User: How can a minibinder grip a site that mixes hydrophobic side chains, charged groups and exposed backbone across helices, strands and loops? The target is a DUF501 domain-containing protein from Coprothermobacter.

Target sequence: MAQRSLDSIVEFQLDRPPRGNWWPRVFCPYGFPMVIETEPCLEDGTPFPTLFWLTCPYLKEEISRIESGPVKTNIIKEVRQDRVASAEELESESLYSEYLKRQGLNRELYIGGSRSPLTFKCIHALIAWYLVSHRGFAARLVLAGLESTYCEDKRCKLRHE

Starting binder sequence: MLEKLEEMREEFLEFKKAFLEWLDEQKKNGEISYSEWISIRGGFQFFALQFLNELYEMEKKYEEENQ

Here is the predicted structure of the unmutated complex.
């Protein structure tokens, strides 16, 4: 019951079933998943290097606005202009790559599945990793600018009842 | 026990709202710098989610042990 119920919630949150095996890592104040972790390979052996996924509809929408607008460019500029911020971001990318290898994908890949660090390819992936690891300057900057990291209307409950 | 956990959640959420408003005012008034605001506000947003997640885990554990 609990796992099947969780499957339905995450499927609703993503508008599709998650690919591969997965489990929740972060929950919102109302008890719904916000971040799930997946295995680094699908059952057929296909690499699946994006391990952490934002599932909260509210937070996904907030990050989508940043990803599609000028704020993303400004964030990247701020990180690259500050040596301490750049070093923090590189450390975060290195730790992600090490985690990915420990989970079983023996490849040099970084956040968002990138072959190089600091591409900022996917802000959603940066946030998901930060919520699990507490690593990354760009993610901290994004979170600092949000009014809230979770919804006020318990929308995942209303949508499933 | 569940009543106490819910009280803690409610009190924390009220504190969180007040703290974020206070931080924004401190930045607006020049009492803290932009860099300080990023560090504190961004870090607090993460802490708040972790704390609320812990309350959820405690509720889940209590229900499992008493159901």
């Amino acid at each position: 019951m609990a796992q099947r119920s969780l499957d339905s919630i995450v499927e609703f949150q993503l508008d599709r079933p998650p690919r591969g095996n997965w489990w929740p890592r972060v929950f919102c104040p109302y008890g719904f998943p916000m971040v799930i972790e997946t295995e680094p390979c699908l059952e057929d052996g296909t690499p699946f290097p994006t391990l952490f996924w934002l599932t909260c509809p509210y937070l996904k929408e907030e990050i989508s606005r940043i990803e599609s607008g000028p704020v993303k460019t400004n964030i990247i500029k701020e990180v690259r202009q500050d040596r301490v911020a750049s070093a923090e971001e590189l450390e975060s990318e290195s730790l992600y790559s090490e985690y990915l290898k420990r989970q079983g994908l023996n490849r040099e890949l970084y956040i968002g599945g990138s072959r190089s660090p600091l591409t900022f390819k996917c802000i959603h992936a940066l946030i998901a990793w930060y919520l699990v690891s507490h690593r990354g300057f760009a993610a901290r900057l994004v979170l600092a600018g949000l009014e809230s990291t979770y919804c006020e209307d318990k929308r995942c409950k209303l949508r499933h009842e | 026990m569940l009543e106490k956990l819910e009280e803690m959640r409610e009190e924390f959420l009220e504190f969180k709202k007040a703290f974020l408003e206070w931080l924004d005012e401190q930045k607006k008034n020049g009492e803290i710098s932009y860099s300080e605001w990023i560090s504190i506000r961004g870090g607090f947003q993460f802490f708040a989610l972790q704390f609320l997640n812990e309350l959820y885990e405690m509720e889940k554990k209590y229900e499992e042990e008493n159901q």

Advisor: It has to cover nonpolar surface while giving buried polar groups partners to replace water. The starting binder meets the site mainly with its second helix. All structures and outcomes here are computed, not measured. Each design is compared with the baseline, the best design so far.

User: What does Leu49Gly + Asn53Leu do?

Advisor: Binder Leu49 rests against target Pro29, Met34 and Thr149, and binder Asn53 against target Phe27. The pair is predicted to be strongly deleterious, leaving no reliable pose. Glycine removes a hydrophobic side chain and can destabilize a helix, though Leu53 may share the blame.

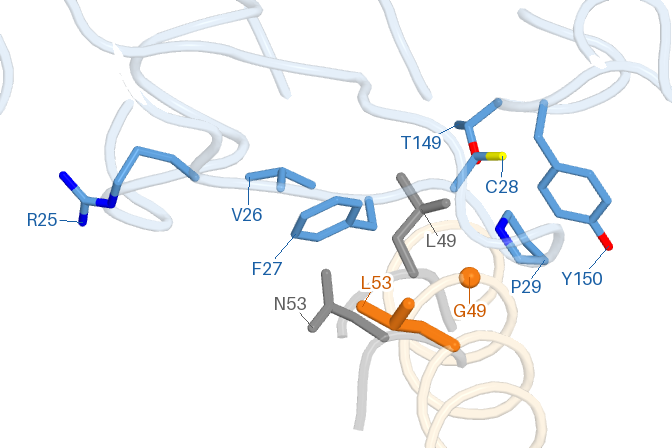
Leu49Gly + Asn53Leu near target Phe27, Pro29 and Thr149, with old side chains gray, new ones orange and target residues blue. Only one of the repeated predictions is pictured each time, with dashes for its possible hydrogen bonds; some don't hold up in repeat predictions, and the text doesn't count them.

User: And Trp37Leu?

Advisor: Binder Trp37 lies against target Ala144. With leucine, the design is expected to be a weaker binder, and its placement becomes uncertain. The broad indole ring probably covers this small residue better.

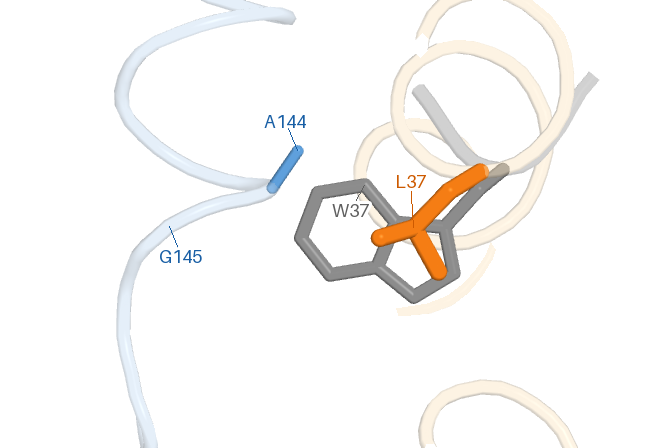
Trp37Leu beside target Ala144 and Gly145.

User: What about Leu13His + Tyr56Ala?

Advisor: Binder Leu13 grazes target Tyr150, while binder Tyr56 covers target Gly31. The modelled interface deteriorates. His13 gains packing and a hydrogen bond with Tyr150, but Ala56 only brushes target Pro29, and binder Asn53 loses target Phe27. Losing the ring at 56 plausibly outweighs the gain.

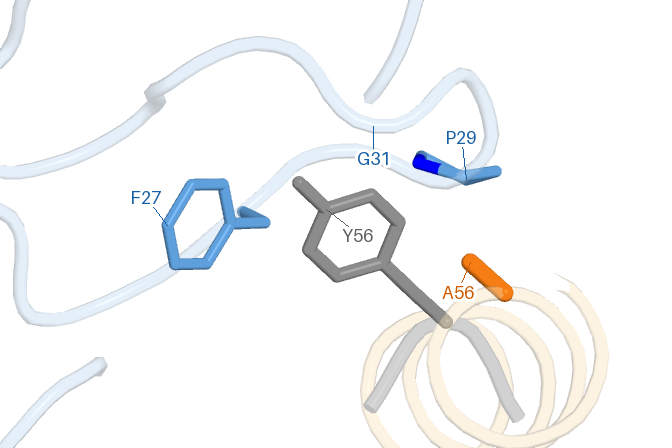
Tyr56Ala near target Phe27, Pro29 and Gly31.

User: How does Gly43Arg + Asn53His fare?

Advisor: Binder Gly43 has marginal contact with target Tyr130 and Arg140, and binder Asn53 leans on target Phe27. The pair is predicted to be beneficial and becomes the baseline. His53 keeps Phe27 and adds a hydrogen bond to the backbone of target Cys28. Arg43 lies against Arg140 despite their like charges. Either added contact could help, as could replacing a helical glycine.

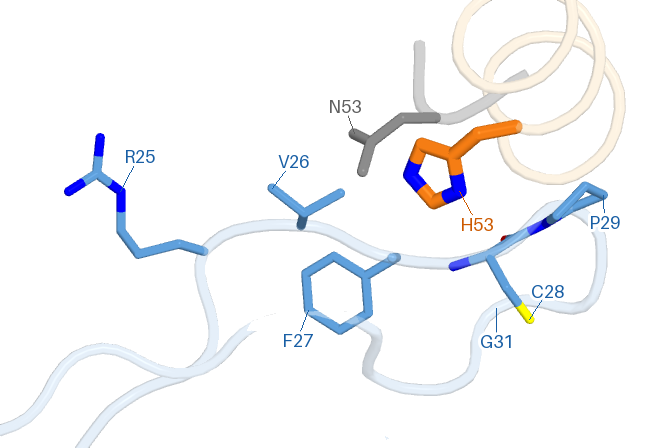
Asn53His near target Phe27 and Cys28.

User: What happens with Ser39Trp + Leu49Ile?

Advisor: Binder Ser39 skims target Arg140, and binder Leu49 now nestles among target Pro29, Met34, Thr149 and Tyr150. The modelled interface deteriorates sharply, with no dependable pose. Isoleucine branches closer to the backbone and may fit poorly, or tryptophan may crowd Arg140.

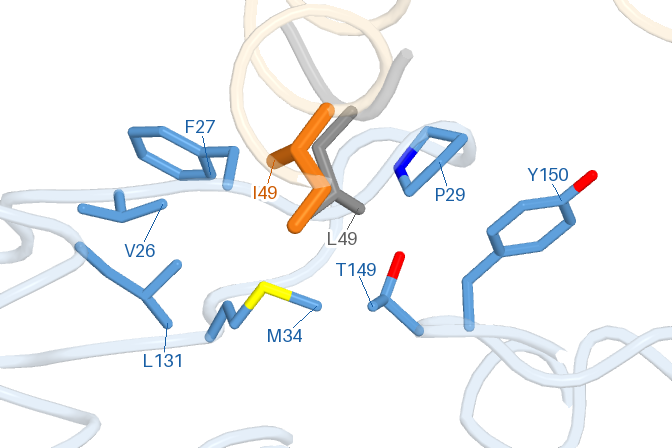
Leu49Ile among target Pro29, Met34, Thr149 and Tyr150.

User: And Lys16Arg + Leu52Asp?

Advisor: Binder Lys16 and Leu52 both contact target Tyr150, and Leu52 also meets target Pro29. This design is expected to be a much weaker binder and cannot be placed confidently. Burying aspartate against those rings is probably costly, although Arg16 is not tested separately.

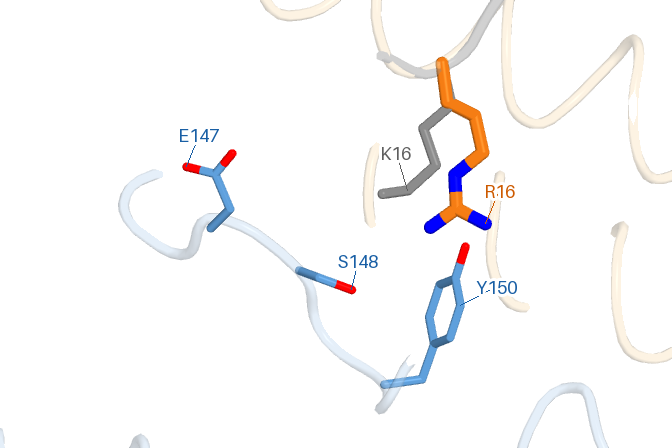
Lys16Arg near target Glu147, Ser148 and Tyr150, with the variant laid onto the earlier design's pose.

User: What does Tyr34His change?

Advisor: Binder Tyr34 touches target Glu78 and hydrogen-bonds to it. The substitution is predicted to be beneficial and is carried forward. His34 makes the same kinds of contact, so these do not explain the gain. Its shorter reach may suit the carboxylate better.

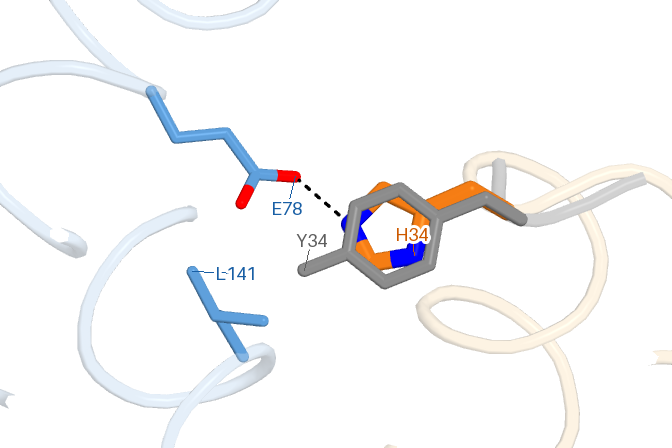
Tyr34His near target Glu78 and Leu141.

User: What about Lys17Pro + Tyr56His?

Advisor: Binder Lys17, in the first helix, has no consistent target contact, while binder Tyr56 lies over target Tyr30 and Gly31. The modelled interface improves, and both substitutions join the baseline. His56 covers the same residues, and Pro17 still has no steady partner. The contacts leave this gain unexplained, especially as proline usually strains a helix.

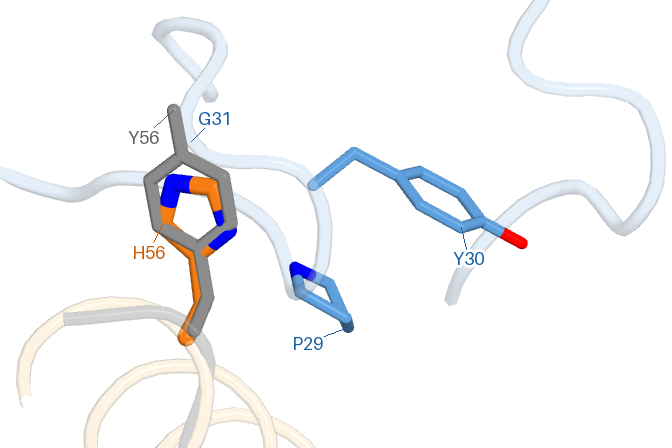
Tyr56His beside target Pro29, Tyr30 and Gly31.

User: And Gln50Glu?

Advisor: Binder Gln50 only brushes target His134. The substitution is predicted to be neutral, so the baseline stays. Glu50 makes equally faint contact, probably too little for its charge to matter.

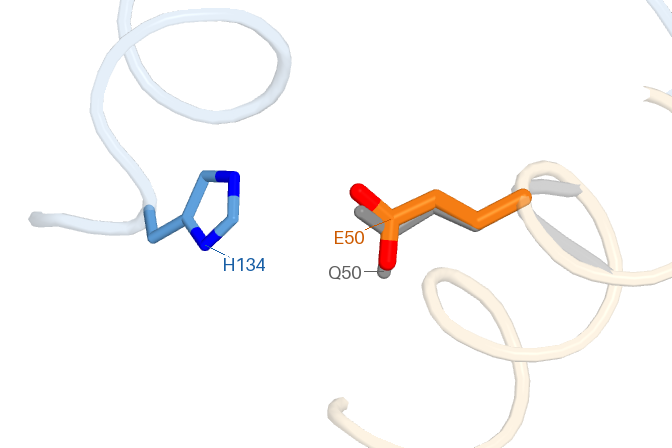
Gln50Glu near target His134.

User: How does Ile38Met + Leu49Phe fare?

Advisor: Binder Ile38 sits against target Phe137, Arg140 and Leu141, and binder Leu49 against target Pro29, Met34, Thr149 and Tyr150. The pair is predicted to be severely deleterious, and no credible pose emerges. Both positions remain hydrophobic, which suggests a problem of shape at one or both.

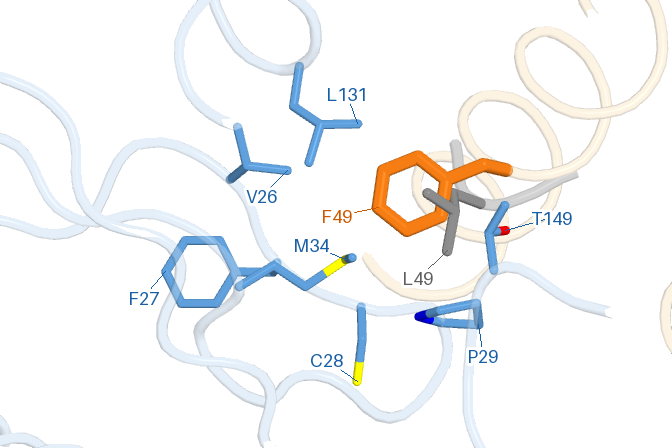
Leu49Phe near target Pro29, Met34 and Thr149.

User: What does His53Met do?

Advisor: Binder His53 contacts target Phe27 and hydrogen-bonds to the backbone of target Cys28. The variant is expected to be a weaker binder. Met53 keeps Phe27 but loses the hydrogen bond, and binder Leu49 slips off target Thr149. This suggests that histidine supplies a useful polar anchor.

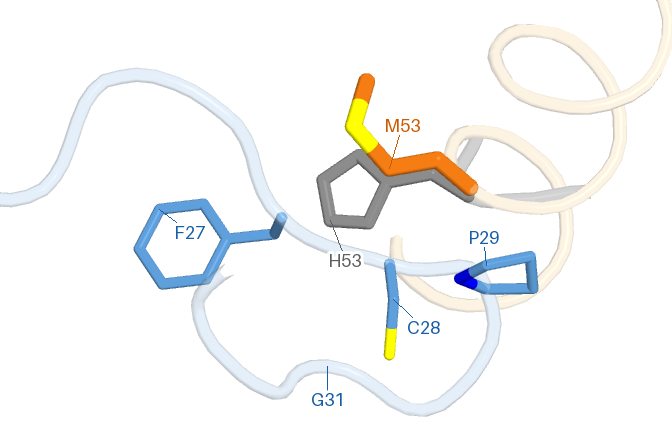
His53Met near target Phe27 and Cys28.

User: And Gln45Arg?

Advisor: Binder Gln45 fits against target Leu143 and Thr149 and hydrogen-bonds to the backbone of target Leu146. The modelled interface deteriorates drastically, leaving the pose unresolved. Arginine is probably too long for this spot, and its charge would be costly to bury.

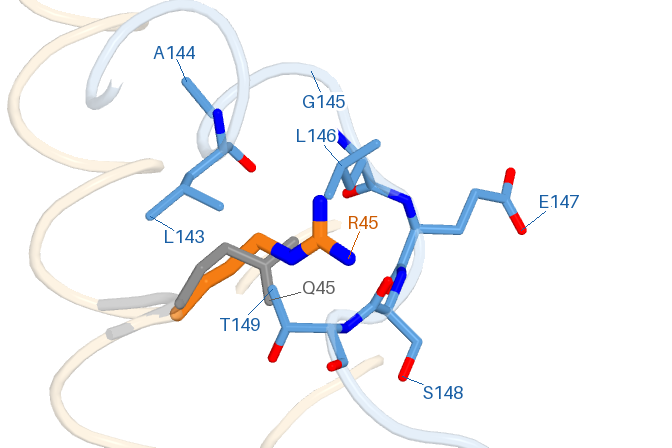
Gln45Arg near target Leu143, Leu146 and Thr149, with the variant laid onto the earlier design's pose.

User: What about Ser39Asn + Phe46Val?

Advisor: Binder Ser39 hardly reaches target Arg140, while binder Phe46 presses against target Tyr130, Leu131 and His134. This design is expected to be a stronger binder and becomes the baseline. Asn39 hydrogen-bonds to Arg140, and Val46 retains Tyr130 and His134. New hydrogen bonds also join binder Gln45 to the backbone of target Leu143, and binder Gln50 to His134. The smaller valine may let the helix settle closer, but neither substitution is isolated.

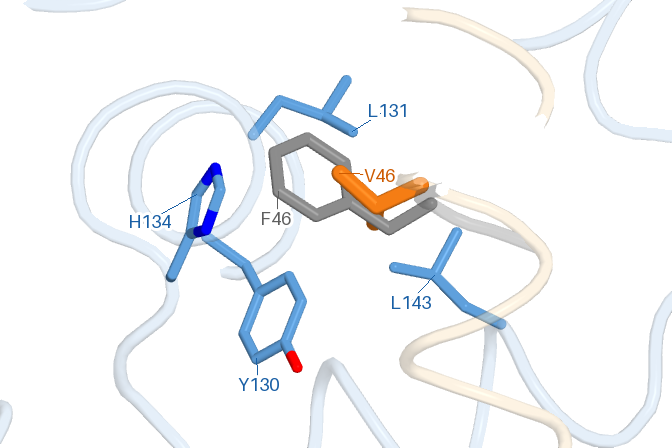
Phe46Val near target Tyr130, Leu131, His134 and Leu143.

User: What happens with Arg41Glu + Arg43Phe?

Advisor: Binder Arg41 lies on target Ala144 and hydrogen-bonds to the backbones of that residue and target Leu146. Binder Arg43 adjoins target Arg140. The pair is predicted to be highly deleterious, with no trustworthy pose. Glutamate cannot donate hydrogen bonds to backbone carbonyls, a likely cause, though Phe43 may contribute.

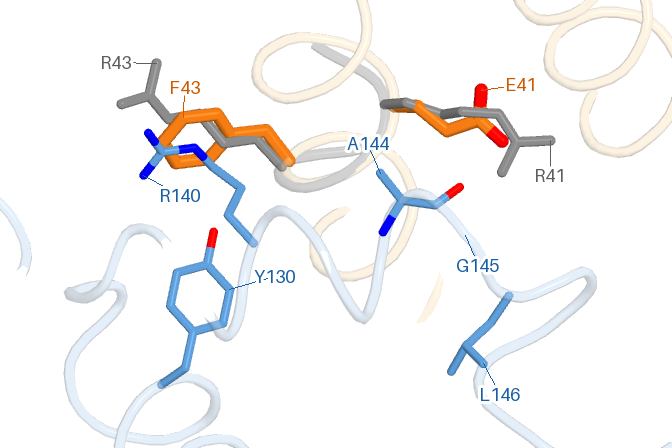
Arg41Glu + Arg43Phe near target Arg140, Ala144 and Leu146.

User: And Leu13Ile + Lys60Arg?

Advisor: Binder Leu13 grazes target Tyr150, and binder Lys60 has no lasting partner on the target. The modelled interface is essentially unchanged, and the baseline stays. Neither new residue makes steady contact, as expected for conservative substitutions at the periphery.

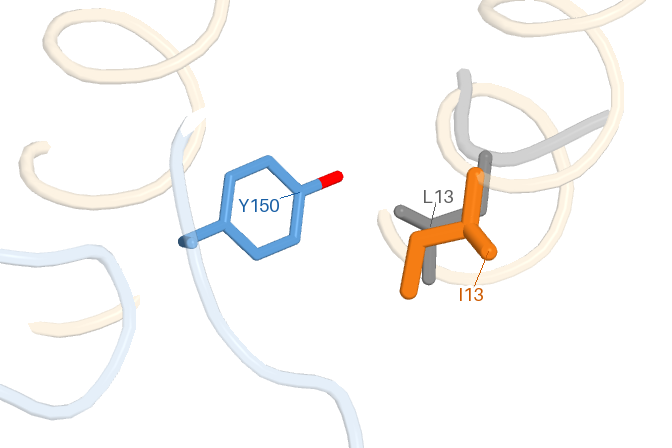
Leu13Ile near target Tyr150.

User: What does Lys16Leu + Arg41Leu do?

Advisor: Binder Lys16 rests on target Tyr150, while binder Arg41 engages the backbones of target Ala144 and Leu146. The design is expected to be a far weaker binder, with no settled pose. Leucine, like glutamate, cannot replace arginine's hydrogen bonds, although losing Lys16 may also matter.

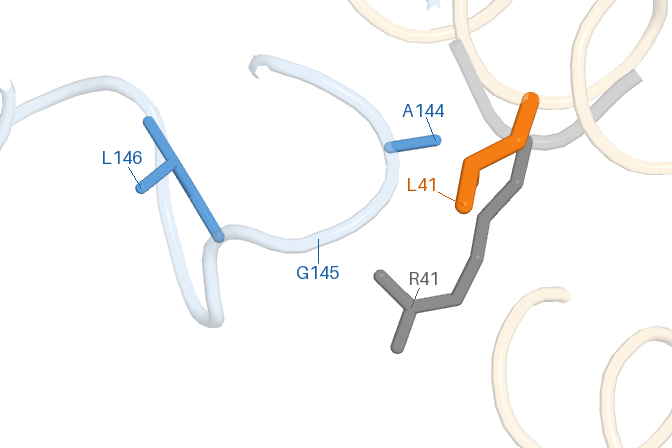
Arg41Leu near target Ala144, Gly145 and Leu146.

User: Which design is best overall?

Advisor: It carries Lys17Pro + Tyr34His + Ser39Asn + Gly43Arg + Phe46Val + Asn53His + Tyr56His. It is expected to be a much stronger binder than the start, with a confidently modelled interface.

Final binder sequence: MLEKLEEMREEFLEFKPAFLEWLDEQKKNGEISHSEWINIRGRFQVFALQFLHELHEMEKKYEEENQ

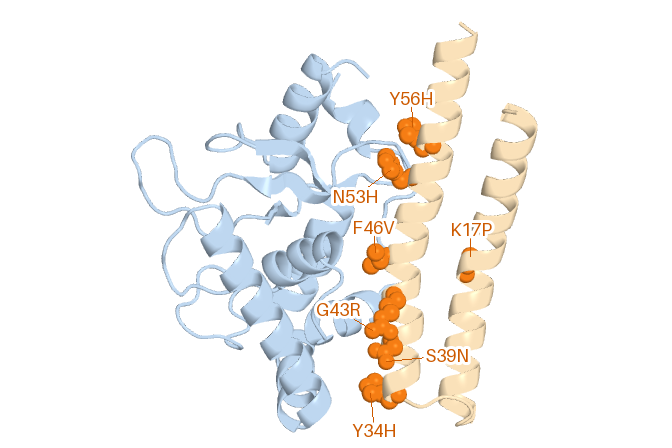
The whole final complex, with the target pale blue, the binder pale orange and side chains that differ from the start as orange spheres.

User: What does this target want from a binder?

Advisor: The predictions favor a helix that combines fitted hydrophobic packing with hydrogen bonds to the target's backbone. Binder Leu49 and Leu52 cover the patch around target Pro29 and Tyr150, with binder Lys16 alongside. Binder Trp37 covers target Ala144, and binder Ile38 meets target Phe137 and Leu141.

For backbone bonding, they favor binder Arg41 and Gln45 at target Leu143, Ala144 and Leu146, and binder His53 at target Cys28. Binder His56 also bonds to the backbone of target Tyr30 in the final model. Histidine at binder position 34 suits target Glu78, while binder Asn39 and Val46 are favored as a pair, facing target Arg140 and Tyr130 respectively.

Single substitutions argue against leucine at binder position 37, arginine at 45 and methionine at 53. Paired ones suggest, less certainly, avoiding any reshaping of Leu49, a charge at 52, alanine at 56 or the loss of Arg41.